The target is a bacterial choloylglycine hydrolase/NAAA C-terminal domain-containing protein.

Target sequence: MKHRIMLIGAAIAALLSSASDADACSRVLYVGDTTVSNPDSVLRIVGRSLDWKTPIPTNIYVYPAGMSKIGNPAPNSVKWTSKYGAVYAVGYDGGITEGMNEKGLVVNSLFCRGAVYNNESNRDMPSMSLALFPGWLLDMNATTDEVIEVLRNRNFSIGGATFDGGTVSALHWGITDATGKSAIVEFDKGEINIYEGQDIPVLTNLPSFPVINAINDYWVEIGGVHMLPGTVTSPDRFVRGSFFNKNVVHTNDFREGFAIIRSIMANVSVPFHYTVETSPEVSSTQWRSYSDIRDRLYGFEVVDNLGVFYVDLKKVDLRPGAPVLRLDVSKTYDVVGDATHLLKKHAPFKPMY

Starting minibinder sequence: MIRRFSYEAFDVIVNDKTDENGHEIQSLGFRDKETGEPIILIIDITKQSNYVAFGGQVAEITNQQFDNILEMFSKLGVDIDELNYVRLDQ

Backbone model:
């Protein structure tokens, strides 16, 4: 029996030899004490890691409301004027990876192999670059329900954008608003699958959200305090993130709650410069962010810097006509705490169409 | 719905769900009865591919590969018919 079980494991490992993308990201929504009488006092912090093979130059932009934008320089493109000011994390100064708007809507783009954005029923709709898609959602919507309505009434096609100048990035999205209403958004065969719920706690990468939940349900039945999956893979990080996010103190105190989500994000990160001899190009965590929805704080840490800093949206003029601001993250090695004063007037970033 | 089955060498967990987009998901999780350690999870979902999860990895597998995994466990004493498993529309 023992040798036959080992032979099954070897056969299955051979099936998996062509699997696994090195691209990784984790998203964890920490929720404080929801039993309080004032729901506006509930702490909600979205922790997010971005994992990549190399450093990703990422700067923080803050845009006011009232900005006129186009989704793509194509002849038929989505056009809009932003309703809300927002903070964005912008990779390569050209693509929005995530952000939070002044209404407390958070949108995060995470890698997910297998995304197919368009089909014959929608490919000729107005173009929206992948680089701007999460920003468009933040610009125009105050709530997760408004985002869901936009997606269900789809009138856009996704234009190609590459994160590294190569092939079109395969992504899925985690969305949470100020009430904790959440959605996971996945494009499959040109259709949009939306998984909505209150305070959806975790998203990672592959596989699709219903499949990774089936994996997590299995671990709930067999694991827990005595056994958790320990690898850096997407399913294992999803399972550990889900377990720890449930089994921590749920407090509305900012200092304690931030320490908790920061420690969870460390557990579901990939150690800096992690490498395996058989796969030396494995991604490792490059930066983490912390979107404090209640307090409108956007926290950020580069993993080889000395500390975590944040931008306080309450201290920024987001009214129409206010300037675009940029924080140069390359100059934050020893910056800790409130870094709102490091935002400087800057031109809008040039999207990678 | 979670259903549990126990055999000489394995415990099997079958989980059947429908998500809010109407996808049916069936999963069969096999673990070593003596140690309690996970061996494999196989997943079938409507309108998507089949999957195998093993050792922290997940991969798409064909219908034939899915059935071959079930046949391996059948030869090791799992009563596949008792699991009441039905292949889902891909």
């Amino acid at each position: 029996m023992k040798h036959r079980i080992m032979l099954i494991g070897a056969a299955i490992a051979a099936l998996l030899s062509s699997a696994s993308d090195a691209d990784a990201c984790s998203r964890v929504l920490y929720v404080g004490d929801t039993t309080v009488s004032n729901p506006d006092s509930v702490l909600r912090i979205v922790g997010r890691s971005l994992d990549w093979k190399t450093p990703i130059p990422t700067n923080i932009y803050v845009y006011p409301a009232g900005m006129s934008k186009i989704g793509n320089p194509a002849p038929n493109s989505v056009k809009w004027t932003s309703k809300y000011g927002a903070v964005y994390a912008v990779g390569y100064d050209g693509g929005i990876t995530e952000g939070m708007n002044e209404k407390g809507l958070v949108v995060n783009s995470l890698f997910c192999r297998g995304a197919v954005y368009n089909n014959e029923s929608n490919r000729d709709m107005p173009s929206m670059s992948l680089a701007l898609f999460p920003g468009w959602l933040l610009d125009m919507n105050a709530t997760t329900d408004e985002v869901i309505e936009v997606l269900r009434n789809r009138n856009f096609s996704i234009g190609g954008a590459t994160f590294d100048g190569g092939t079109v990035s395969a992504l899925h999205w985690g969305i949470t608003d100020a009430t904790g209403k959440s959605a996971i958004v996945e494009f499959d065969k040109g259709e949009i699958n939306i998984y909505e719920g209150q305070d959806i706690p975790v998203l990672t990468n592959l596989p699709s959200f219903p499949v990774i939940n089936a994996i997590n349900d299995y671990w709930v039945e067999i694991g827990g305090v005595h056994m958790l999956p320990g690898t850096v893979t997407s399913p294992d990080r999803f399972v550990r993130g889900s377990f720890f996010n449930k089994n921590v103190v749920h407090t509305n105190d900012f200092r304690e709650g931030f320490a908790i989500i920061r420690s969870i994000m460390a557990n579901v990160s990939v150690p800096f410069h992690y490498t395996v001899e058989t796969s030396p190009e494995v991604s490792s965590t490059q930066w983490r962010s912390y979107s404090d929805i209640r307090d409108r704080l956007y926290g950020f840490e580069v993993v080889d810097n000395l500390g975590v800093f944040y931008v306080d949206l309450k201290k920024v003029d987001l009214r129409p006509g206010a300037p675009v601001l940029r924080l140069d993250v390359s100059k934050t090695y020893d910056v800790v705490g409130d870094a709102t004063h490091l935002l400087k007037k800057h031109a809008p970033f040039k999207p990678m169409y | 719905m979670i259903r549990r089955f126990s055999y000489e060498a394995f415990d099997v967990i079958v989980n059947d769900k429908t998500d809010e987009n109407g996808h049916e998901i069936q999963s069969l999780g096999f673990r070593d009865k003596e140690t309690g350690e996970p061996i494999i999870l196989i997943i079938d979902i409507t309108k998507q591919s089949n999957y195998v999860a093993f050792g922290g990895q997940v991969a798409e597998i064909t219908n034939q590969q899915f059935d071959n995994i079930l046949e391996m466990f059948s030869k090791l004493g799992v009563d596949i018919d008792e699991l009441n498993y039905v292949r889902l529309d891909q």

None of these binders was made or tested, so every structure and binding effect described here is a prediction.

Introduced into the starting binder, A9Y/F54R/Q57L gave a predicted affinity that was about the same. Tyr9 rested against the target's Met1, as alanine had. On strand 5, Phe54 had covered the target's helical residues Gly9, Ile12, Ala13 and Leu16, of which arginine kept only Ile12. Leu57, on strand 6, retained the contact with target Leu16 and added Ala19. Nonpolar gains and losses may have balanced, and the starting design was kept.

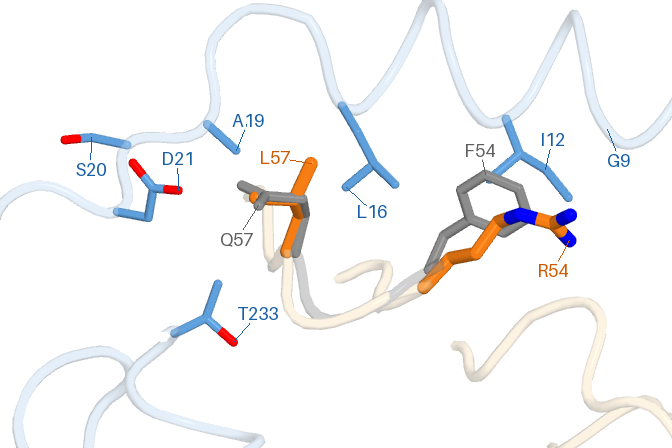
F54R and Q57L near target Gly9, Ile12, Leu16 and Ala19, with old side chains in gray, new ones in orange and target residues in blue. These views use one predicted model apiece and draw its polar contacts as dashes; the description keeps to bonds found in a majority of the models.

Relative to the starting design, I13V/F30I/M72S seemed, in the model, to strongly disfavor complex formation. The binder's Ile13 had lain against target Tyr218 and Glu221, the backbone of its Phe30 had hydrogen-bonded to Tyr218, and its helical Met72 had touched target Ile8. The variant could not be placed reliably on the target. Smaller side chains may have weakened two separate patches at once, but no single mutation could be blamed.

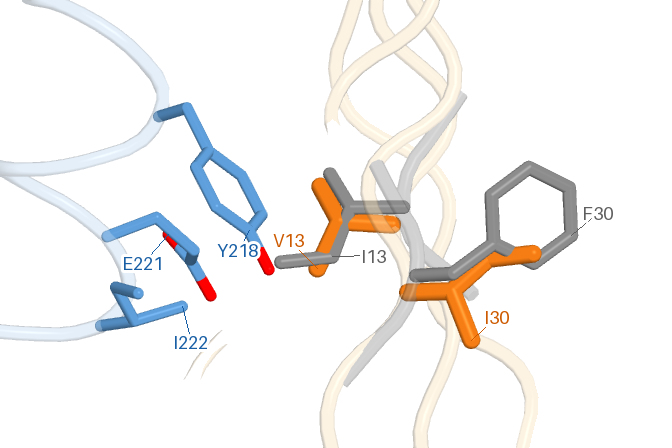
I13V and F30I beside target Tyr218, Glu221 and Ile222.

K17L/Q65H/I69T left the binder's predicted hold on the target looser than at the start. Lys17, on strand 2, had formed a salt bridge with target Asp217, which uncharged leucine merely grazed. In the binder's helix, His65 kept the contact with target Leu15, and Thr69 was as marginal as isoleucine had been. The lost charge pair was a plausible cause, although the binder's Asn15 gained a hydrogen bond to Asp217 and contacts with target Met1, Ile5 and Ile12 were also lost.

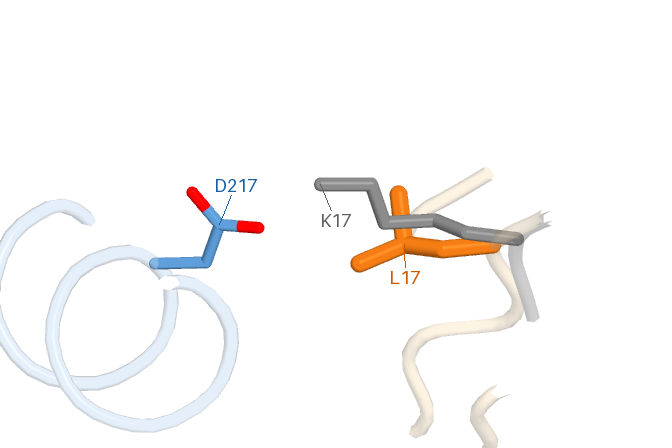
K17L next to target Asp217.

Variant Q48K behaved computationally as a binder equivalent to the starting design. On strand 5, glutamine's hydrogen bond to target Ser208 gave way to a salt bridge between lysine and target Asp188. One polar interaction apparently substituted for another, and the mutation was not carried forward.

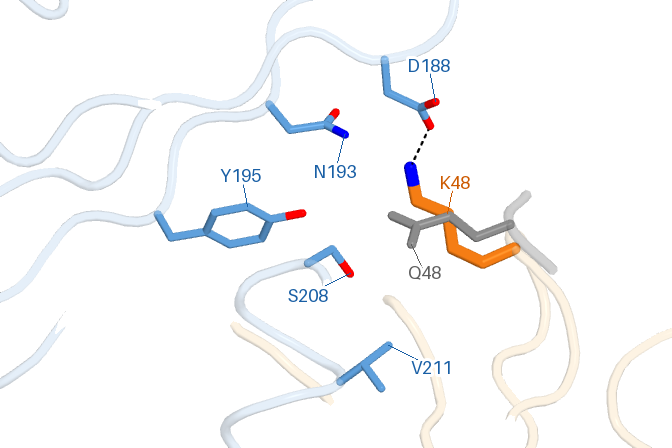
Q48K among target Asp188, Asn193, Tyr195, Ser208 and Val211.

With I25Y/G56A/V58Y in the binder, the computed affinity was severely compromised, and no dependable complex emerged. Ile25 had met target Pro210, Val58 had nestled against target Leu206, Pro207 and Pro235, and the backbone of loop residue Gly56 had hydrogen-bonded to target Thr233. All three replacements added bulk, so crowding was a reasonable suspicion, though its location remained unknown.

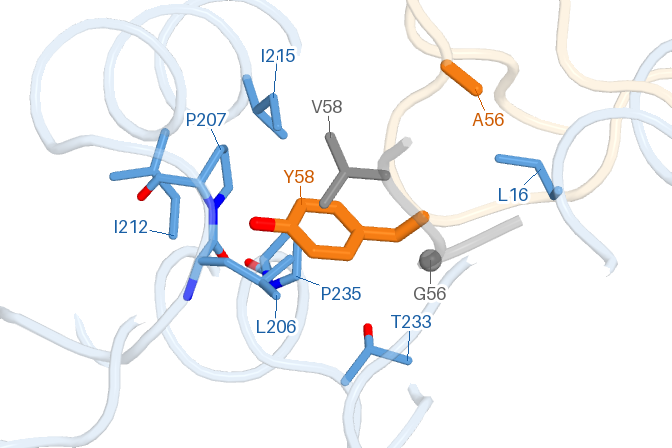
V58Y and G56A, overlaid on the earlier design's pose, near target Leu206, Pro207, Thr233 and Pro235.

Compared with the starting design, I42V was predicted to greatly favor complex formation. Ile42, on strand 4, had made no consistent contact, whereas valine packed against Val211 and Ala214 on a target helix. Valine is one carbon smaller and still suits a strand, so it may have let the sheet settle differently against this nonpolar surface. Other contacts shifted too: the binder's His23 reached target Pro210, its Ile39 reached target Ile12, and its Asn21 moved a hydrogen bond from the backbone of target Ile194 to that of Glu196. Despite losing the Phe30 hydrogen bond, this became the best design so far.

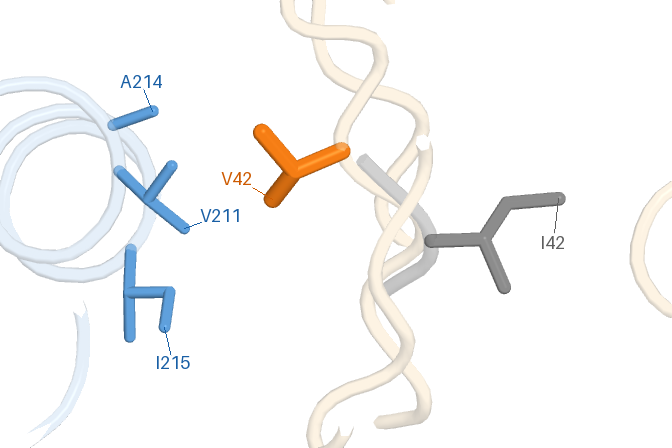
I42V facing target Val211, Ala214 and Ile215.

Added to the I42V design, N21H made the modelled hold on the target much looser. Histidine in this binder loop still touched target Tyr195 and Glu196, but lacked asparagine's hydrogen bond to the Glu196 backbone. The binder's Val42 also lost target Val211, and its Ile39 lost target Ile12. The small amide therefore seemed to help position the binder in a way the ring could not.

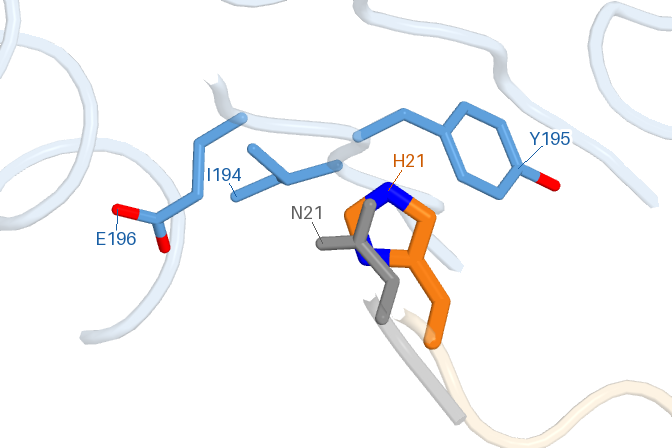
N21H alongside target Ile194, Tyr195 and Glu196.

Variant V42N/M72L/F73E was predicted to be a far poorer binder than the best design so far, with no trustworthy binding arrangement. Val42 had contacted target Val211 and Ala214, while in the binder's helix Met72 had covered target Ile8 and Ala11, and Phe73 had shared Ile8. Burying an amide or a carboxylate against such nonpolar groups costs hydration without offering a partner, which could explain the result, though the mutations were not separated.

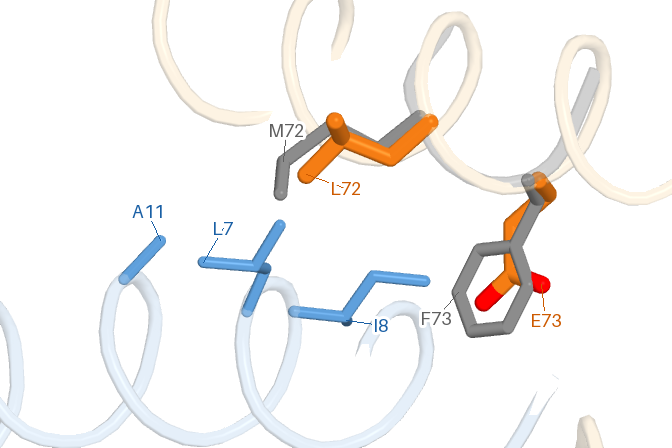
M72L and F73E, superimposed on the earlier design's pose, by target Leu7, Ile8 and Ala11.

Introducing D32Y/V42Y/Q65P sharply lowered the predicted affinity relative to the I42V design, and again left the binder's placement uncertain. Asp32 had touched target Ile5, and Gln65 target Leu15. Tyrosine may have been too large for the space Val42 occupied against the target, while proline, lacking a backbone amide hydrogen, may have disturbed the binder's helix.

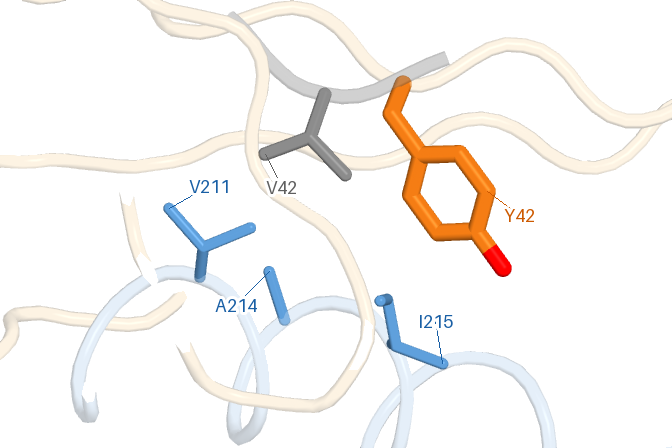
V42Y, laid onto the earlier design's pose, opposite target Val211, Ala214 and Ile215.

Against the best design so far, N21I/I40Y/F54W appeared in the prediction to heavily disfavor the complex. Tyr40, on strand 4, added target Ile215 to the existing Tyr218 contact, and Trp54 extended from target Gly9 and Ile12 to Ala13 and Leu16. However, Ile21 left target Tyr195 and Glu196 for Phe209 and Pro210, and other binder residues lost contacts with target Leu206, Ile215 and Ile222. As with N21H, the loop's hydrogen bond was gone, a loss the broader aromatic contacts may have been unable to offset.

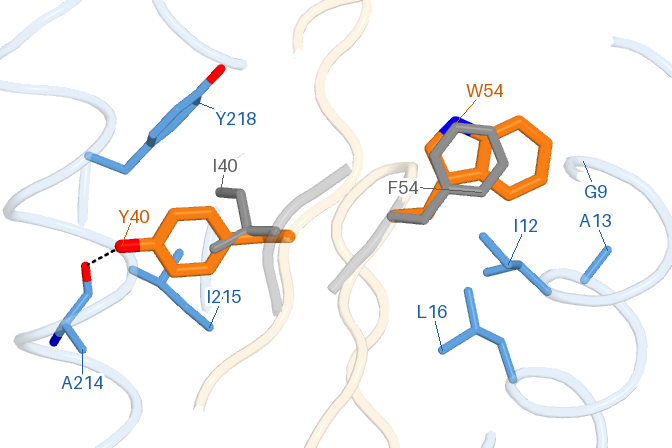
F54W and I40Y with target Gly9, Ile12, Leu16, Ile215 and Tyr218.

G29A/D32E/F54R left the predicted hold tighter than that of the I42V design. On strand 3, Ala29 supplied a methyl group against target Tyr218, which glycine had hardly reached, while Glu32 largely withdrew from target Ile5. Arg54 kept phenylalanine's contact with target Ile12 and hydrogen-bonded to the backbone of target Gly9, using both its hydrocarbon stem and its polar tip. F54R had earlier been part of a neutral variant, without that bond, and could not be credited alone. All three mutations were carried forward in the new best design so far.

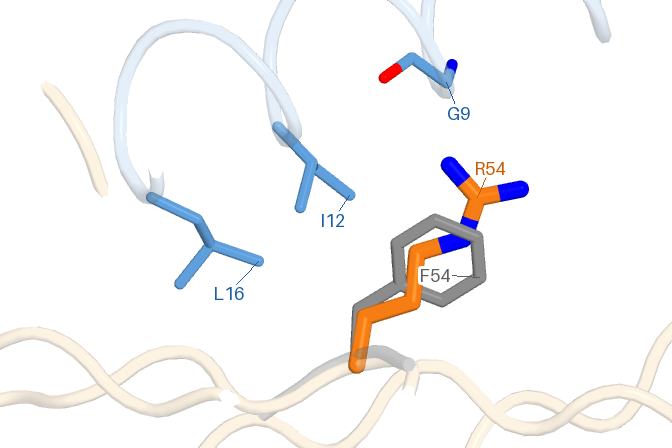
F54R against target Gly9, Ile12 and Leu16.

Variant Q57K, built on that design, behaved in the model as an equivalent binder. Lysine leaned on target Leu16 as glutamine had, suggesting that this contact needed only the hydrocarbon part of the side chain. A salt bridge appeared between the binder's Glu34 and target Lys2 without evident benefit, and Gln57 was kept.

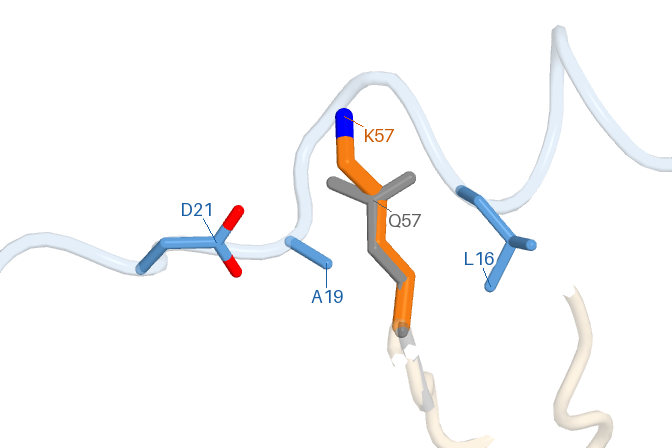
Q57K near target Leu16, Ala19 and Asp21.

Placed in the best design so far, G56K gave a drastically reduced predicted affinity and no credible complex. Glycine's backbone had hydrogen-bonded to target Thr233. Because glycine permits close approach and unusual backbone angles, a side chain here may have clashed or reshaped the loop, an interpretation that also fitted the earlier variant containing G56A.

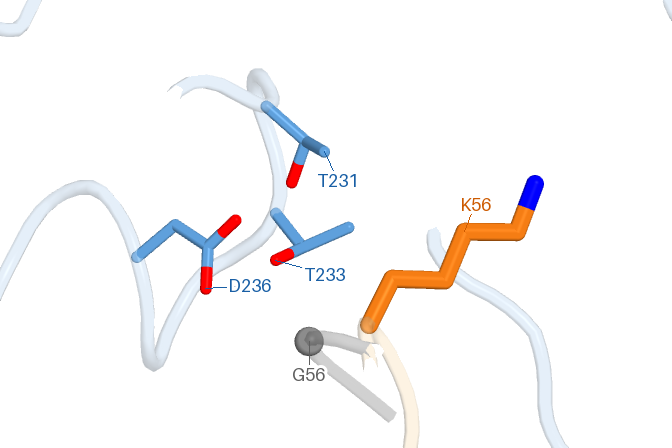
G56K beside target Thr231, Thr233 and Asp236.

The best design overall carried G29A/D32E/I42V/F54R. It was predicted to bind far better than the starting design, with a confidently modelled interface.

Final sequence: MIRRFSYEAFDVIVNDKTDENGHEIQSLAFREKETGEPIILVIDITKQSNYVARGGQVAEITNQQFDNILEMFSKLGVDIDELNYVRLDQ

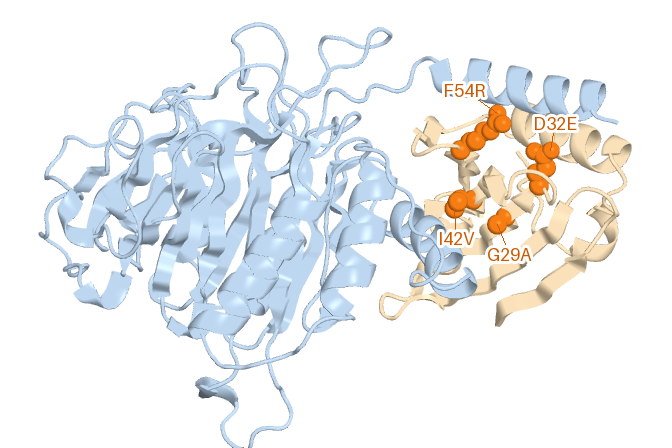
The whole final complex, with the target in pale blue, the binder in pale orange and side chains that differ from the start as orange spheres.

The predictions favored a binder that covered two largely nonpolar helical surfaces of the target, one around Ile8, Ile12 and Leu15 and the other around Val211, Ala214 and Tyr218. Single mutations gave the clearest guidance: compact valine at binder position 42, asparagine at 21 to bond with the target backbone, and glycine at 56 beside target Thr233. Grouped mutations more tentatively supported Ala29 against target Tyr218, Arg54 by target Gly9 and Ile12, Lys17 paired with target Asp217, and hydrophobic side chains at binder positions 13, 25, 58, 72 and 73. Positions 48 and 57 tolerated lysine without gain. The changes to avoid, on these predictions, were replacing Asn21 or Gly56 and, less certainly, adding bulk at position 42 or putting polar groups against the target's Ile8 and Val211 patches.